The target is a bacterial antibiotic biosynthesis monooxygenase. Its binding site is a helical stretch near the N-terminus, together with a nearby loop from later in the chain. The binder is a nanobody (VHH).

Target sequence: MIARTWNGRVPAHHADGFERHLLATGVAEAARLAGYAGAQILRDEANGHVEFRLITYWDDWAAIRRFAGEELTAAVLYPGDEAYELIPGTTVRHHLVSFGHPLTERPDAA

Starting nanobody: QVQLQESGGGLVQAGGSLRLSCAASGSISSTDAMGWYRQAPGKQREFVAISFLEYIILAGSVKGRFTISRDNAKNTVYLQMNSLEPEDTAVYYCNVFLRRKFYWGQGTQVTVSA

Residues are numbered sequentially along each chain, without an antibody numbering scheme. All structures and binding effects here come from computation, and none from measurement.

In the starting model, the nanobody lies along the target's helical stretch from Arg20 to Arg32 and reaches the loop at Tyr78 and Pro79. CDR1 covers the Arg32 end, while CDR2 and framework residue Phe47 extend toward Arg20. CDR3 bridges helix and loop. Each round makes one mutation in the running best, which is initially the starting nanobody, and is judged against it.

Round 1 makes Asp32→Tyr in CDR1, which is predicted to impair binding severely. The binder's Asp32 rests against the target's Arg32 and forms a salt bridge with it. Tyrosine removes the negative charge and puts a bulky ring in its place. The variant has no reliable pose, so its contacts are unknown, and either change could be responsible.

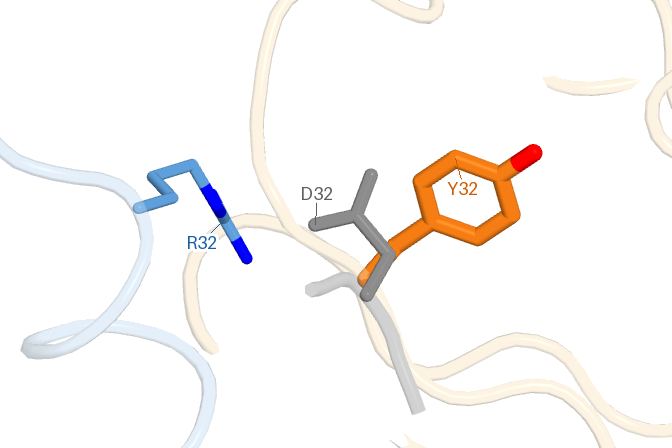
Asp32→Tyr, laid onto the earlier design's pose beside target Arg32, with the old side chain in gray, the new one in orange and target residues in blue. Throughout, dashed lines are the polar contacts of just the one model drawn; the text follows the consensus of the predictions, so the two can differ.

Round 2 tries Asp32→Asn, and this is predicted to impair binding. Asparagine is close to aspartate in size and can still form hydrogen bonds, but it cannot make the salt bridge to the target's Arg32. Again the model settles on no dependable pose. Since even this similar, neutral side chain falls short, the charge itself probably matters, and Asp32 stays.

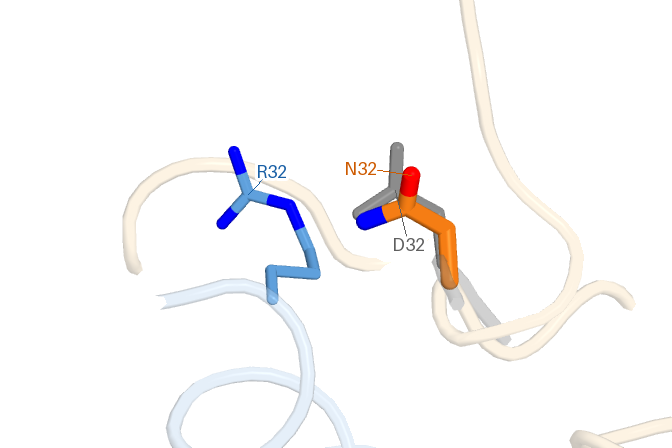
Asp32→Asn, shown with the target's Arg32.

In round 3, Phe97→Tyr in CDR3 is predicted to impair binding sharply. Phe97 lies between the two parts of the site, touching the target's Ala24 and Thr25 on the helix and Tyr78 and Pro79 on the loop. Tyrosine adds only a hydroxyl, yet the complex can no longer be modelled with confidence. A polar tip may be hard to accommodate among these largely nonpolar contacts.

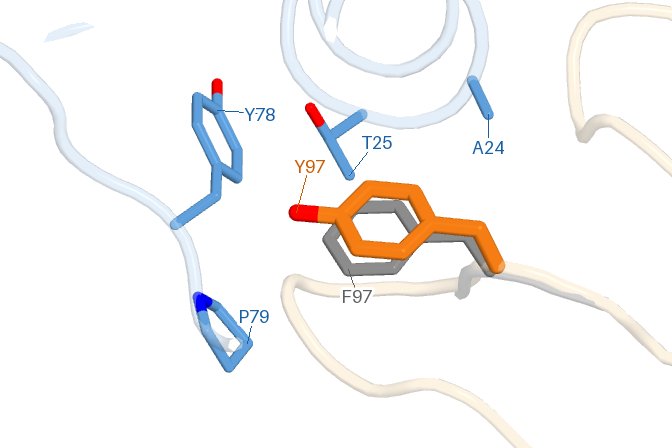
Phe97→Tyr, laid onto the earlier design's pose, with target Ala24, Thr25, Tyr78 and Pro79.

Round 4 brings Arg100→Asn, also in CDR3, and is predicted to impair binding by a wide margin. Arg100 lies against the target's Glu29 and Tyr78, forms a salt bridge with Glu29 and donates a hydrogen bond to the backbone of Phe67. Asparagine is neutral and much shorter, so it is unlikely to reproduce these interactions. No trustworthy pose emerges to show what it does instead.

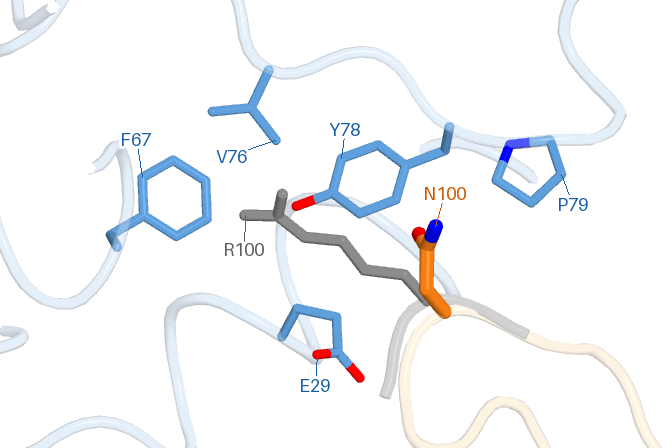
Arg100→Asn, shown with target Glu29, Phe67, Val76, Tyr78 and Pro79.

Round 5 makes Ile50→Phe in CDR2, which is predicted to improve binding. Isoleucine touches only the target's Ala24, whereas the phenylalanine ring reaches Leu23 as well. Alanine's small side chain leaves room on the helix surface, and a broad hydrophobic ring plausibly covers that patch more fully. The gain comes despite two losses elsewhere: the binder's Leu53 leaves the target's Ala31, and Arg100 gives up its hydrogen bond to the Phe67 backbone. The Phe50 variant becomes the running best.

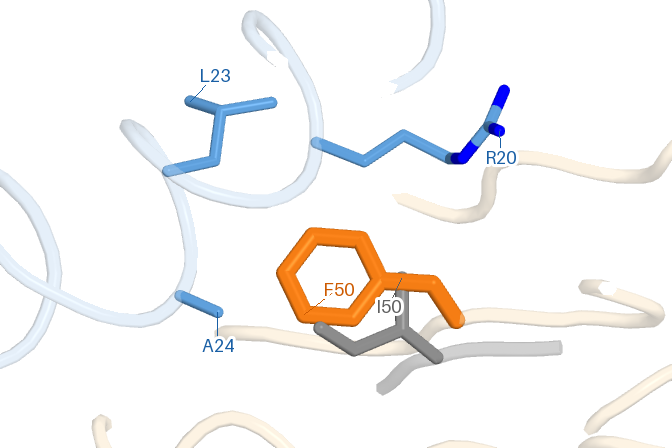
Ile50→Phe, shown with target Arg20, Leu23 and Ala24.

With Phe50→Tyr, round 6 is predicted to impair binding heavily. The ring that sits on the target's Leu23 and Ala24 gains a hydroxyl, and the variant cannot be placed reliably. Those two side chains offer no hydrogen-bond partner, so the hydroxyl may be crowded or may lose its contact with water without compensation. Phe50 is kept.

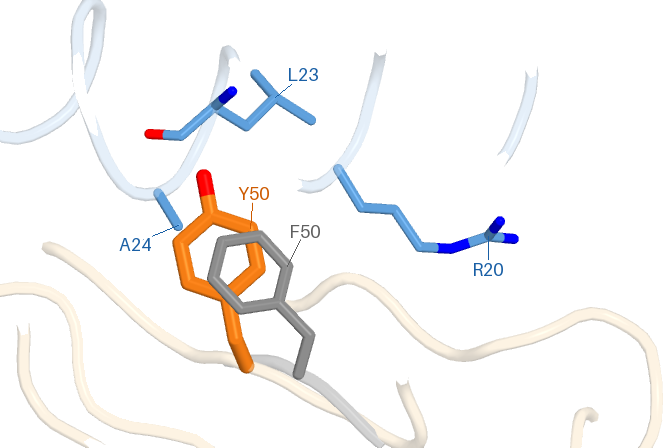
Phe50→Tyr, shown with target Arg20, Leu23 and Ala24.

Round 7 repeats Arg100→Asn, now alongside Phe50, and the mutation is predicted to impair binding. This time there is a pose to inspect. The binder's Asn100 touches the target's Pro79, while arginine's salt bridge to Glu29 and its packing against Glu29 and Tyr78 are gone. A contact with proline appears to be a poor exchange for a charge pair and the packing of a long side chain.

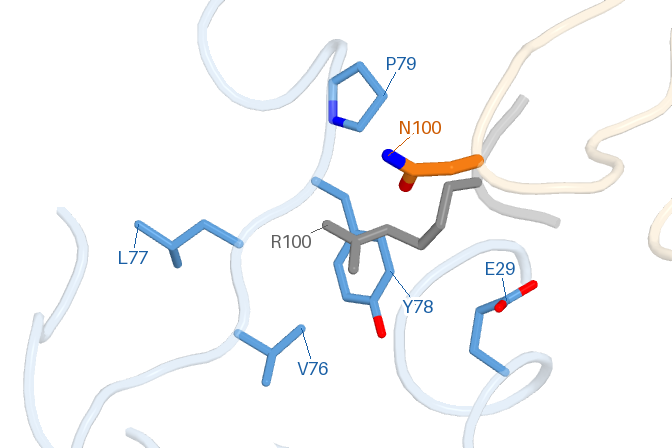
Arg100→Asn, shown with target Glu29, Val76, Leu77, Tyr78 and Pro79.

In round 8, Arg100→Trp is predicted to impair binding greatly. Tryptophan has ample surface and could in principle pack against the target's Tyr78, but it is rigid and has no charge to offer Glu29. The model finds no convincing arrangement for the complex. Size alone does not seem to substitute for arginine.

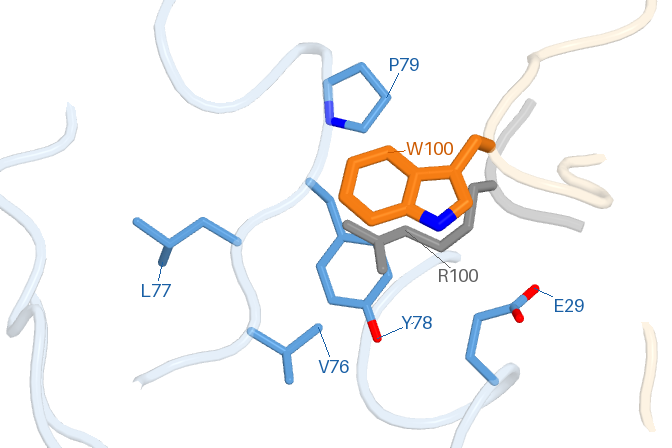
Arg100→Trp, shown with target Glu29, Val76, Leu77, Tyr78 and Pro79.

Round 9 tests Phe97→Gln, and it is predicted to impair binding drastically. In the running best, the Phe97 ring contacts the target's Ala24, Thr25 and Tyr78. Glutamine replaces that flat, nonpolar surface with a flexible chain ending in a polar amide, and the variant's pose is too uncertain to read. The likely cost is the hydrophobic packing between helix and loop.

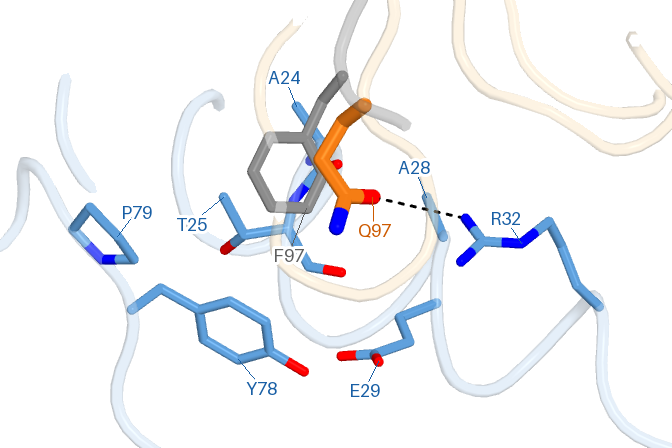
Phe97→Gln, shown with target Ala24, Thr25, Ala28, Glu29, Arg32, Tyr78 and Pro79.

Round 10 introduces Ile57→Asp in CDR2, a mutation predicted to improve binding. Isoleucine merely rests against the target's Arg20, while aspartate forms a salt bridge with it, answering a positive charge with a negative one. Elsewhere, the binder's Tyr55 comes into contact with Leu23, and Arg100 stops packing against Glu29 but retains their salt bridge. The new charge pair is the most direct explanation, though the Tyr55 contact may contribute. Asp57 joins Phe50 in the running best.

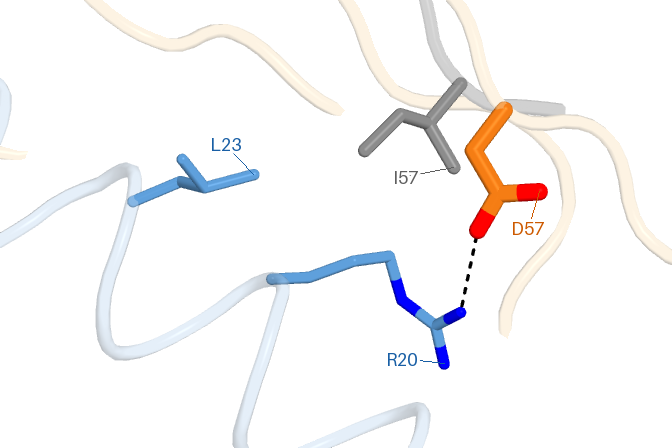
Ile57→Asp, shown with target Arg20 and Leu23.

Round 11 makes Arg100→Lys, which is predicted to leave binding essentially unchanged. At this stage Arg100 pairs with the target's Glu29, touches Tyr78 and hydrogen-bonds to the backbone of Leu77. Lysine keeps the salt bridge and the Tyr78 contact, adds packing against Glu29 and loses the backbone bond. Taken with the asparagine and tryptophan results, this suggests that the position needs a positive charge on a long, flexible side chain. The running best retains arginine.

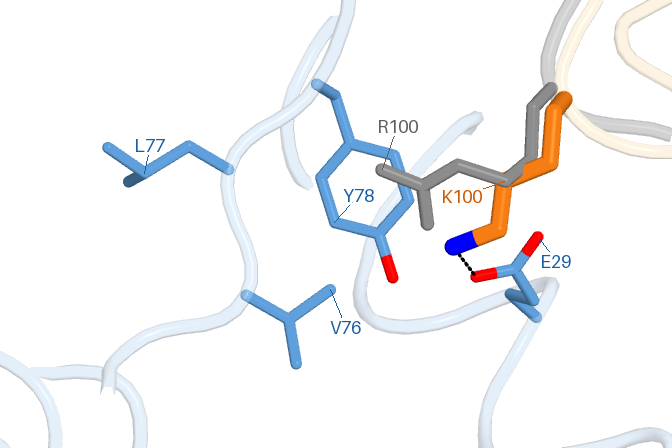
Arg100→Lys, shown with target Glu29, Val76, Leu77 and Tyr78.

In round 12, Phe50→Ile restores the starting residue and is predicted to impair binding strongly. The ring by now spans the target's Arg20, Leu23 and Ala24, whereas isoleucine only grazes Arg20 and Ala24 and misses Leu23. Arg100 also shifts, regaining its packing against Glu29 and losing its bond to the Leu77 backbone. The result supports the idea that the ring's reach matters, even with Asp57 present.

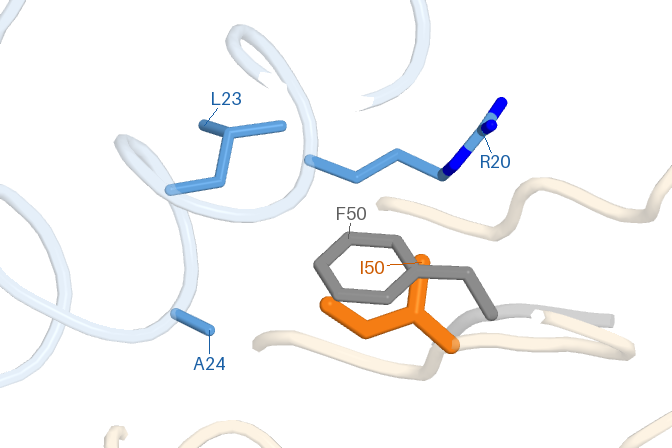
Phe50→Ile, shown with target Arg20, Leu23 and Ala24.

Round 13 turns to Ala33→Leu in CDR1, which is predicted to impair binding. The binder's Ala33 touches the target's Ala24, and leucine extends that contact to Leu23. Its neighbours lose out, however: Phe50 comes off Ala24, Tyr55 comes off Leu23, and the salt bridge from Asp57 to Arg20 breaks. The larger side chain seems to compete for a surface that CDR2 already covers, so a local gain in contact leaves a poorer interface overall.

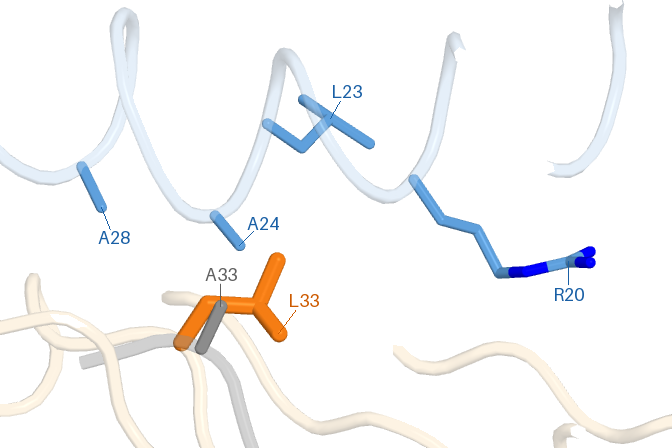
Ala33→Leu, shown with target Arg20, Leu23, Ala24 and Ala28.

Round 14 revisits Phe97→Tyr with Phe50 and Asp57 in place, and it is predicted to impair binding. Tyrosine keeps the contacts with the target's Ala24 and Thr25, and it both touches and hydrogen-bonds to Glu29. It loses phenylalanine's contact with Tyr78 and the hydrogen bond from its own backbone to the target's Arg32. Arg100 also lets go of the Leu77 backbone. The hydroxyl thus finds a partner, but apparently at the expense of the hold on the loop.

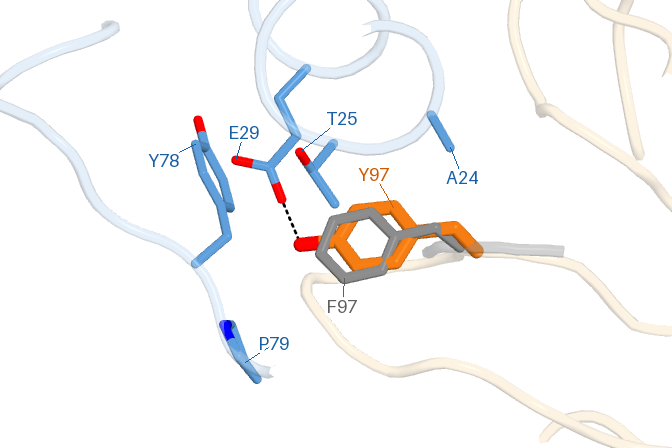
Phe97→Tyr, shown with target Ala24, Thr25, Glu29, Tyr78 and Pro79.

In round 15, Tyr55→Arg in CDR2 is predicted to improve binding. Tyrosine rests on the target's Leu23, and arginine preserves that contact while adding a salt bridge to Glu19. Arginine suits such a spot because its hydrocarbon stem can lie on a nonpolar residue while its charged tip reaches an acid beyond. Phe50 loses its contact with Ala24, a cost that the new pairing appears to outweigh. Arg55 is carried into the running best.

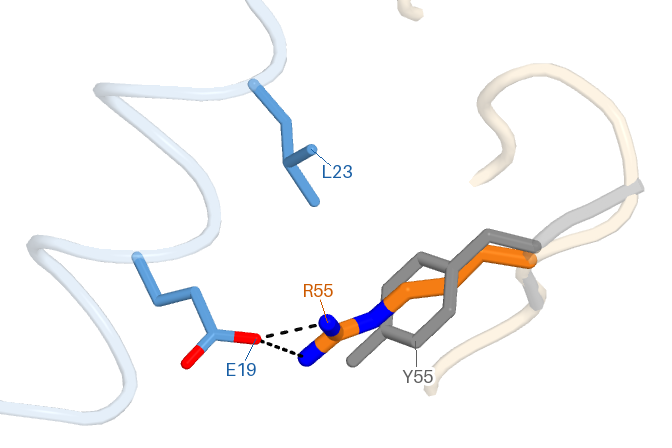
Tyr55→Arg, shown with target Glu19 and Leu23.

Round 16 makes Phe50→Asp, which is predicted to impair binding profoundly. Phe50 now lies against the target's Arg20 and Leu23. Aspartate could in principle pair with Arg20, but the binder's Asp57 already does so, and a short, charged side chain cannot cover Leu23 as the ring does. With no credible pose for the variant, lost hydrophobic packing is a likely but unconfirmed cause.

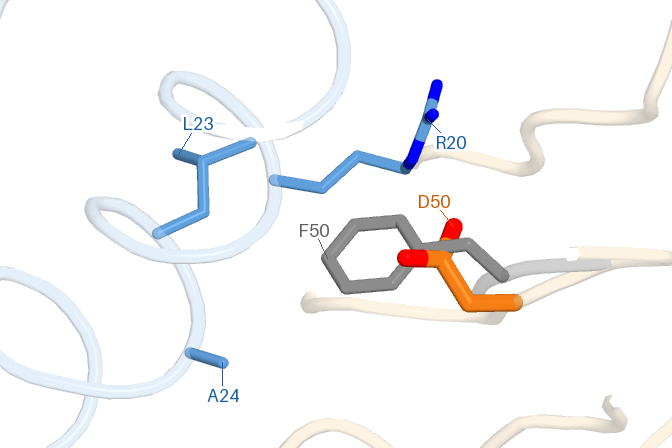
Phe50→Asp, laid onto the earlier design's pose, with target Arg20, Leu23 and Ala24.

The best design overall comes from round 15 and carries Ile50→Phe, Tyr55→Arg and Ile57→Asp, all in CDR2. It is predicted to bind far better than the starting nanobody, and its interface is modelled with confidence.

Final nanobody: QVQLQESGGGLVQAGGSLRLSCAASGSISSTDAMGWYRQAPGKQREFVAFSFLERIDLAGSVKGRFTISRDNAKNTVYLQMNSLEPEDTAVYYCNVFLRRKFYWGQGTQVTVSA

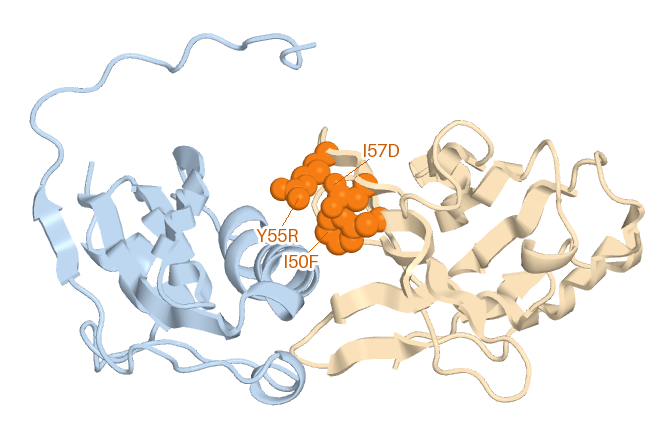
The final complex, with the target in pale blue, the binder in pale orange and the side chains that differ from the start as orange spheres.

For this target, the predictions favor a hydrophobic centre bordered by matched charges. The centre calls for phenylalanine at binder position 50, against the target's Arg20 and Leu23, and at 97, between the helix and Tyr78. Binder position 33 does better with a small alanine facing Ala24. Thr31, Phe47, Phe52 and Phe102 of the binder also line the helix, though none was varied.

Around that centre, the models prefer aspartate at binder positions 32 and 57, opposite the target's Arg32 and Arg20. They also prefer arginine at 55, opposite Glu19, and arginine or lysine at 100, opposite Glu29. They disfavor polar groups at 50 or 97, even a single added hydroxyl, as well as a smaller side chain at 50, extra bulk at 33 and loss of charge at 32 or 100.